# A minibinder against a putative chorismate mutase

The starting design was an 88-residue minibinder that laid its second and third helices against a putative chorismate mutase from Nocardiaceae. Nothing was measured: all structures and effects on binding are a model's predictions.

Target sequence: MSQDSDQRYNDALHTAASEAKSEGHRAAGEQKLTELRRELDGIDEVLRAAIRDRIDVCVRVAHVKREHAIPMMQPGRVGLVTERAREFASANGLSPDFLEDLYRSMIAEACRVEDLIIDSPQPNPASMVNGRGER

Starting binder: GLQAFNRQVDDFLRRLAEEAGVSDAEIREAFRKGVREMREQAREVYASGDPQEIRDFLLANEIYFLGRVDSAAEKRVVEESFAEFRAQ

Modelled complex:
């Protein structure tokens, strides 16, 4: 039907206007997301640094344990840390199970690192000469 | 108590060996230090009878073994075994 060309023209104008509105809305939303992702990136940087620093302390703990023949596993400390994680989560609107699981993962890695240090030979003195603070 | 815990540790290691597809000897060697420390600490913990100490002890050791296995099936063995330890 020849009237179909009039409908196709009107449909094309409607579609173009709808696409332009959707594009403007999407661009504004993408800008907002970009700003929020920058905030997350900053938080993630702090998180990564804190995890590194936590492991660095666990390394120092492992050396103390090795020197004084203290067992690597300290169940009372593990219980305390996981309980504190749950308490913090409850007080701050986080899932207690989530934060406990996060700390369980960090403790597992700390245990792995401590075991390697307690059972390993002393570091090569040449590696300490550089003074880089590789901890 | 302690004797039940030690039998359950033997069962745990056997199940872990089956899931990992290795011999009992291979699993015991891979975990020799961790199991030795666990059994040594268990003597004092179970002798104390303190529910908090037992709970902390089992949690710490479950975390240790979960960090040392790779597959989801092996992790399930760890979780199930430690749930059984807690049920005692």

On binder helix 2, Lys33 formed a salt bridge with target Asp119, and Gln41 hydrogen-bonded to the backbone of target Met73. On helix 3, Asp56, Leu59, Ala60, Ile63 and Tyr64 covered a largely nonpolar target surface, including loop residues Met72 and Met73 and helical Pro75, Val78 and Ile107. Binder Arg68 paired with target Asp115.

Each mutant was made from, and compared with, the best design so far, called the reference.

## Helix 3 and the acidic patch

E62R reversed the charge of binder Glu62, which grazed target Arg104. Predicted affinity fell sharply. The mutant could not be placed reliably, but repulsion between the two arginines is a plausible cause.

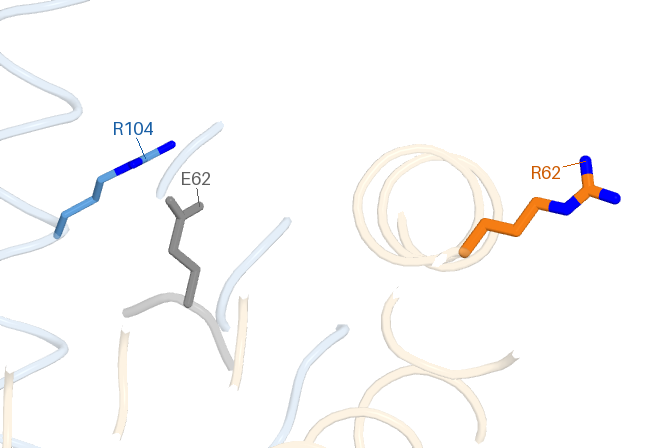
E62R, laid onto the reference pose near target Arg104, with the old side chain gray, the new one orange and target residues blue. In every panel, a dashed line is a polar contact in that particular model; only those that persist from model to model count as bonds in the text.

R68P replaced the binder arginine that lay against target Arg112 and paired with Asp115. The change was predicted to be very damaging. No dependable pose emerged; proline removes the charge and probably also disturbs helix 3.

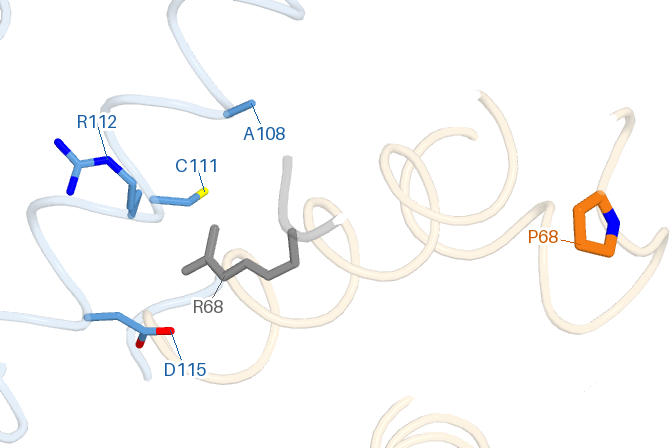
R68P, laid onto the reference pose beside target Arg112 and Asp115.

Binder Ala60 nestled among target Met73, Pro75 and Val78, and A60I enlarged it. Predicted binding was greatly reduced. The modelled complex was uncertain, but a branched side chain may not fit where a methyl group did.

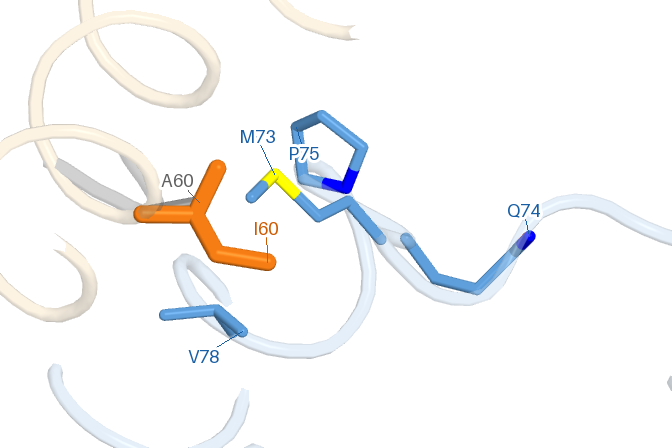
A60I with target Met73, Pro75 and Val78.

K33E put an acid in place of the binder lysine paired with target Asp119. Predicted affinity fell. There was no trustworthy pose, though glutamate would presumably be repelled by the target's acidic patch, Asp115 and Asp119.

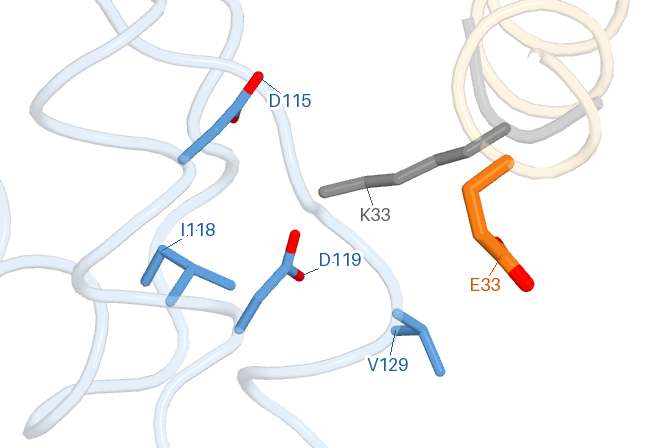
K33E with target Asp115, Ile118 and Asp119.

K33H+A60L altered both that lysine and the binder alanine facing target Met73, Pro75 and Val78. The pair was predicted to be damaging. Its placement was unresolved, and either a mostly neutral histidine or a bulky leucine could have been responsible.

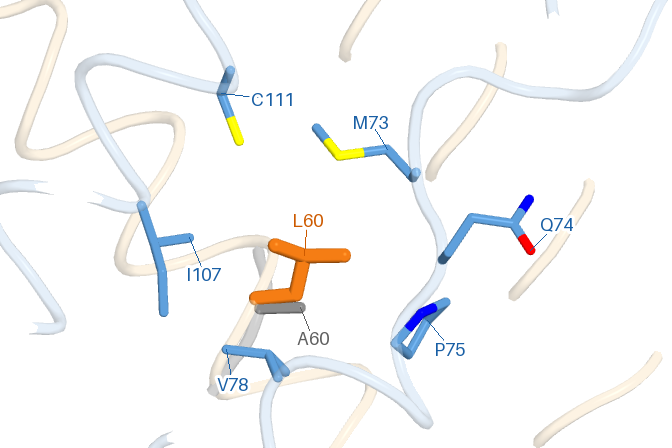
A60L with target Met73, Pro75, Val78 and Ile107.

R68L set a nonpolar residue where binder Arg68 had met target Arg112 and Asp115. Predicted binding was reduced, and the pose was unreliable. Because leucine suits helices, losing a polar partner for these charged residues seems likelier than backbone strain.

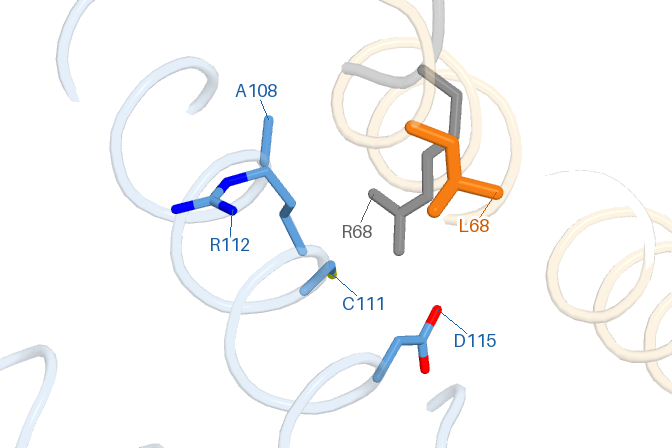
R68L with target Cys111, Arg112 and Asp115.

D56L exchanged the binder aspartate resting on target Pro75 for leucine. Predicted affinity fell steeply. Leucine might seem a natural neighbour for a proline ring, and without a credible pose the loss remained unexplained.

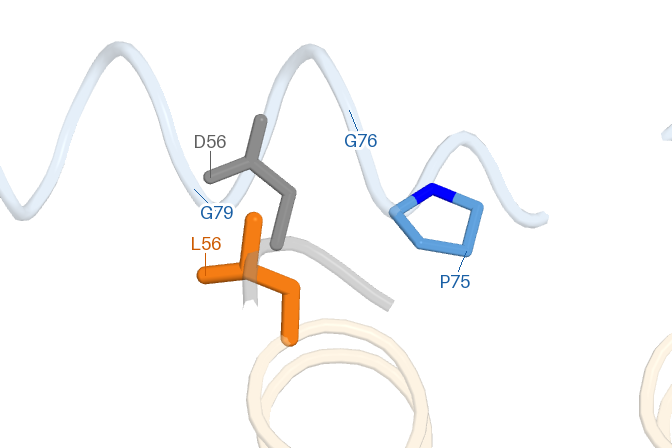
D56L with target Pro75, Gly76 and Gly79.

K33R+R55K swapped two basic binder residues: Lys33, paired with target Asp119, and Arg55, which had no lasting target contact. Predicted affinity rose markedly, and this mutant became the reference. Arg33 bridged to both target Asp115 and Asp119 and lay against Ile118, while binder Tyr64 gained packing and a hydrogen bond with target Asp115. Lys55 stayed unengaged. Arginine's broad charged group, able to span two acids, is the likelier explanation, although neither change was tested alone.

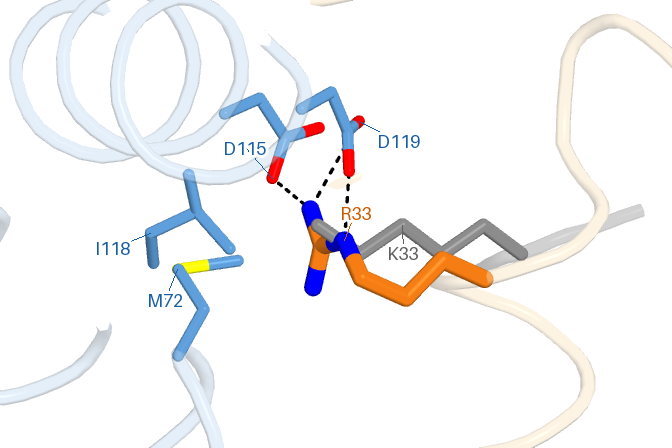
K33R with target Asp115, Ile118 and Asp119.

## The methionine loop and its neighbouring helices

R33A+E37R removed that bridging arginine and replaced binder Glu37, which touched target Pro71 and hydrogen-bonded to the Met72 backbone. Predicted binding was reduced. Ala33 only brushed target Asp119, and binder Tyr64 lost its packing against Asp115. Arg37 reached target Met72 and Met73 and paired with Asp115, but the relocated charge apparently could not make up for the lost contacts.

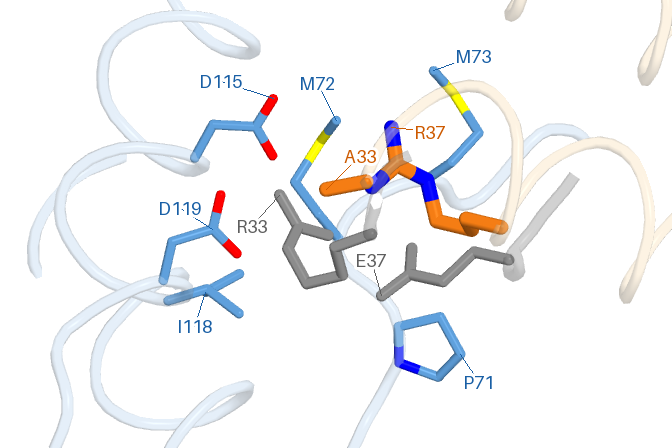
R33A+E37R with target Pro71, Met72, Met73, Asp115 and Asp119.

L59D put an acid in place of binder Leu59, which leaned on target Val78 and Thr82. The change was predicted to be tolerated, but was not carried forward. Asp59 made no persistent contact, suggesting that the leucine's packing contributed little.

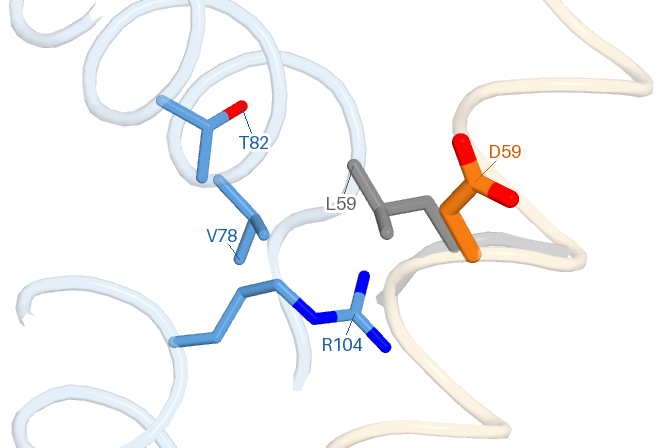
L59D with target Val78, Thr82 and Arg104.

R68Q neutralised the binder arginine that contacted target Arg112 and bridged to Asp115. Predicted binding was essentially unchanged, and the reference stood. Gln68 only skimmed target Cys111, Arg112 and Asp115. Polar glutamine may suit this site better than leucine or proline, or binder Arg33, absent from those earlier mutants, may have made a second bridge to Asp115 redundant.

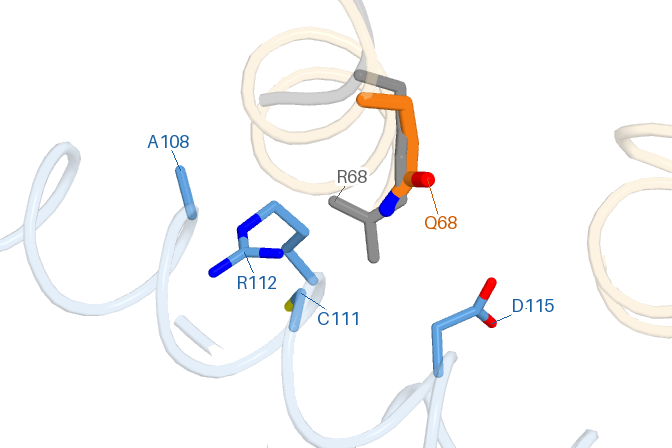
R68Q with target Cys111, Arg112 and Asp115.

A60V modestly enlarged the binder alanine seated among target Met73, Pro75 and Val78. Predicted affinity fell a long way. Val60 kept the same neighbours, and target Met73 even gained a backbone hydrogen bond with binder Glu37 and contact with binder Asn61. These contacts do not explain the loss, though crowding would fit the isoleucine and leucine mutants too.

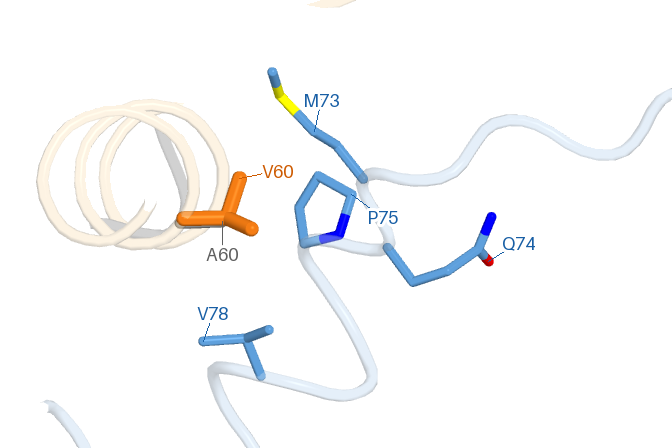
A60V with target Met73, Pro75 and Val78.

R7N+R33D changed binder Arg7, on helix 1 with no stable target contact, and Arg33, the partner of target Asp115, Ile118 and Asp119. This was predicted to be severely damaging. Neither new residue engaged the target. Binder Glu37 and Tyr64 lost packing against target Pro71 and Asp115 respectively, although binder Glu62 gained a salt bridge to target Arg104. An acid facing the acidic patch was the probable cause, as with K33E.

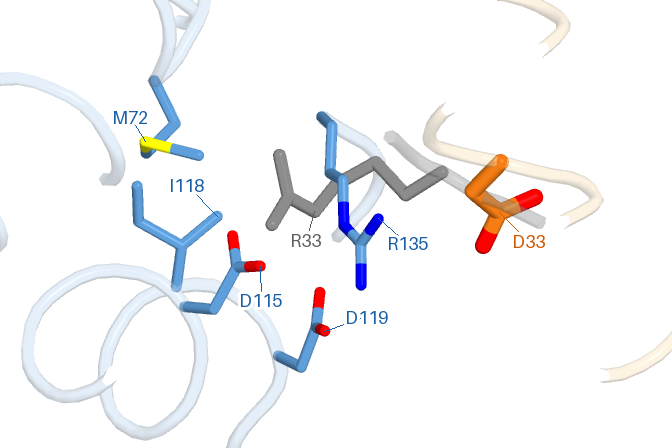
R33D with target Asp115, Ile118 and Asp119.

N61W placed a large aromatic ring where binder Asn61 just reached target Met73. Predicted binding was improved, and the mutant became the reference. Trp61 rested against that methionine, binder Glu37 gained a hydrogen bond to its backbone, and binder Gln41 settled against target Pro75. The flat indole probably covered the flexible, nonpolar methionine better than a small amide could.

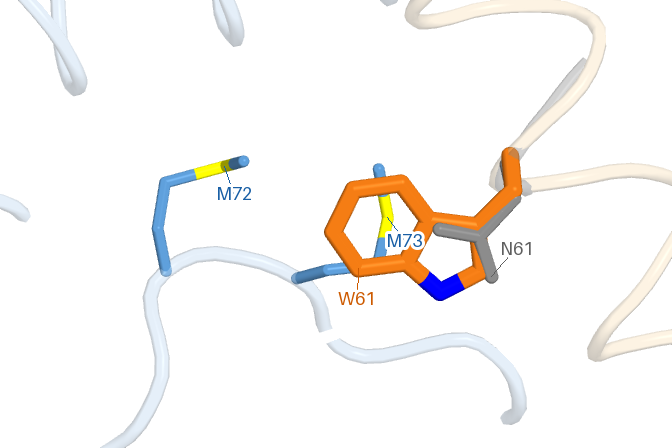
N61W with target Met72 and Met73.

## The face and flanks of helix 3

F57I+R68Q changed binder Phe57, in glancing contact with target Pro75, and Arg68, paired with target Asp115. Predicted affinity held about level, and neither change was kept. Ile57 sat against the proline, while Gln68 lightly touched target Arg112 and Asp115. The Arg68 salt bridge again appeared dispensable with Arg33 present.

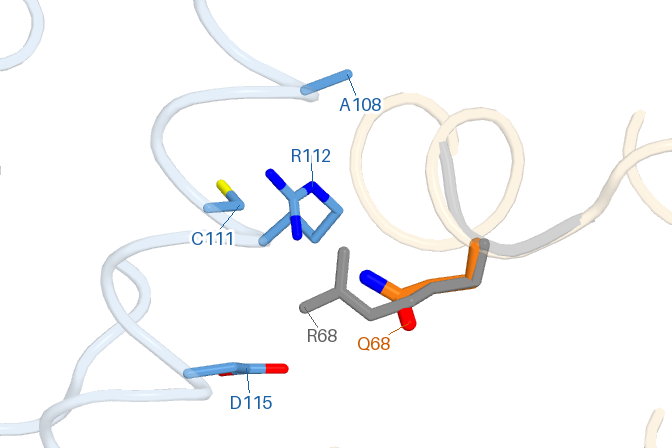
R68Q with target Ala108, Cys111, Arg112 and Asp115.

L66I reshaped binder Leu66, which had no regular partner on the target. It was predicted to be tolerated, leaving the reference in place. Ile66 likewise stayed out of the interface, consistent with a conservative exchange having little effect.

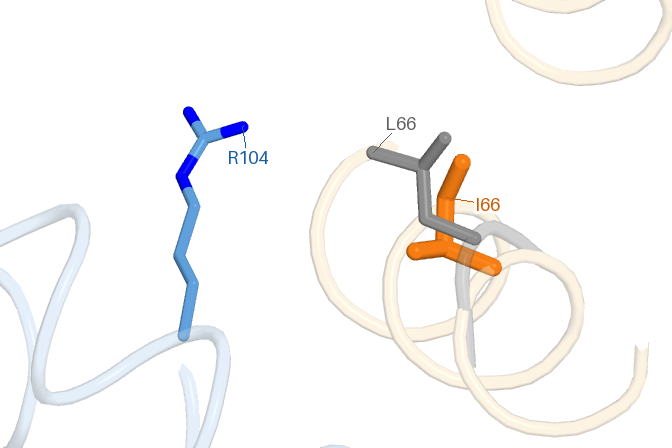
L66I with target Arg104.

W61M traded the binder tryptophan covering target Met73 for a slimmer, flexible side chain. Predicted affinity fell. Met61 still contacted Met73, but binder Ala60 no longer did, suggesting that the ring's size and rigidity mattered beyond its nonpolar character.

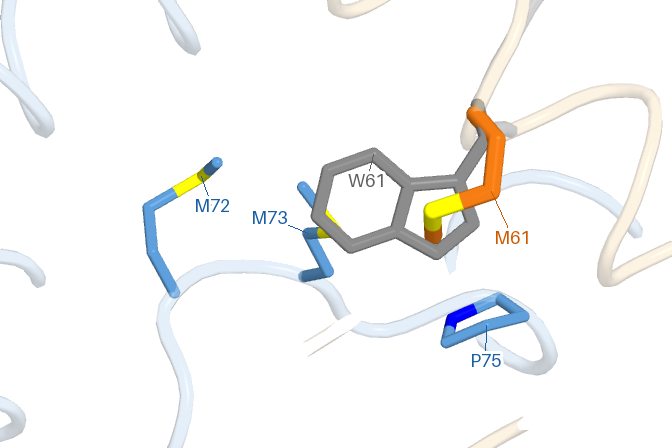
W61M with target Met72, Met73 and Pro75.

F57A+L66A trimmed binder Phe57, which grazed target Pro75, and Leu66, which lay outside the interface. Predicted binding was reduced. Ala57 met the proline, but binder Ala60 lost contact with target Met73. One or both larger residues may have supported helix 3 within the binder's own fold.

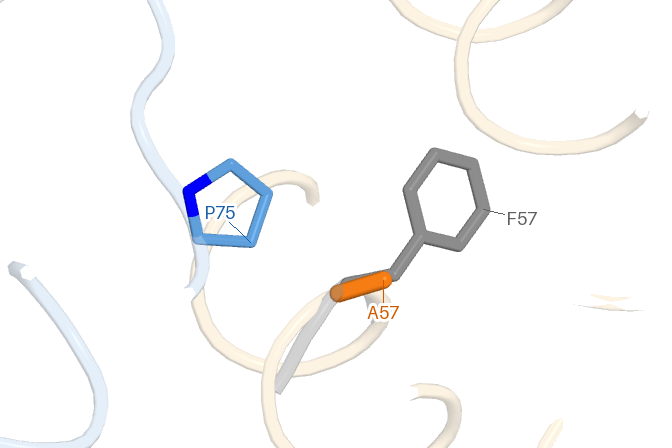
F57A with target Pro75.

D56S+E62T shortened two binder acids, Asp56 on target Pro75 and Glu62 at the edge of target Arg104. The combination was predicted to be highly damaging. Ser56 only brushed target Pro75 and Gly79, and Thr62 had no sustained contact. Looser packing or lost attraction to Arg104 could have contributed, but the two changes could not be separated.

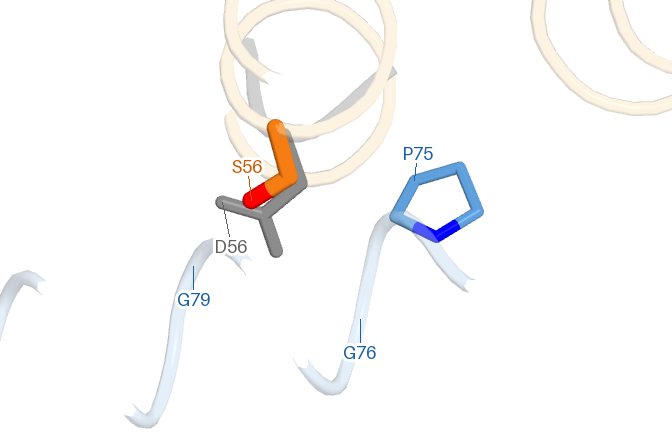
D56S with target Pro75, Gly76 and Gly79.

## The whole interface

The best design was K33R+R55K+N61W, with a confidently modelled interface and predicted binding greatly improved over the start.

Final binder: GLQAFNRQVDDFLRRLAEEAGVSDAEIREAFRRGVREMREQAREVYASGDPQEIKDFLLAWEIYFLGRVDSAAEKRVVEESFAEFRAQ

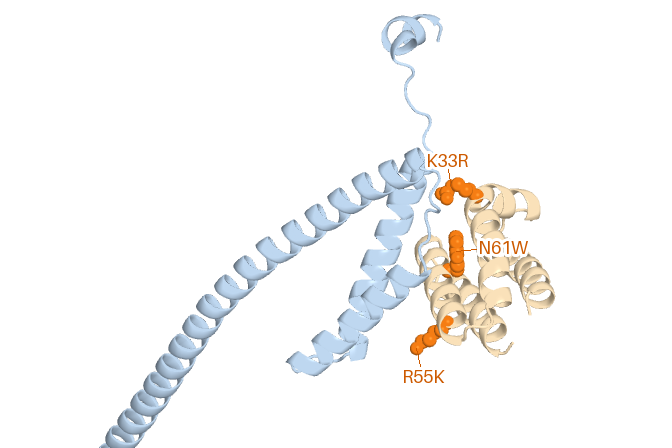
The final complex, with the target pale blue, the binder pale orange and side chains that differ from the start as orange spheres.

On binder helix 2, the predictions favor arginine at position 33, spanning target Asp115 and Asp119, with no acid in its place. Binder Glu37 and Gln41 supply hydrogen bonds to the backbone of the target's methionine loop. On helix 3, the predictions favor a small alanine at 60 and a broad tryptophan at 61, both against target Met73. Binder Ile63 adds nonpolar packing around target Ile107, and Tyr64 links the target's methionines to Asp115, although these two, like Gln41, were never varied.

With Arg33 present, the binder was predicted to tolerate aspartate at 59, isoleucine at 66 and glutamine at 68. The predictions argue against enlarging Ala60, placing proline or leucine at 68, or cutting both Phe57 and Leu66 to alanine. They also favor keeping binder Asp56 and Glu62: their contacts looked modest, yet every mutant that replaced either lost much predicted affinity.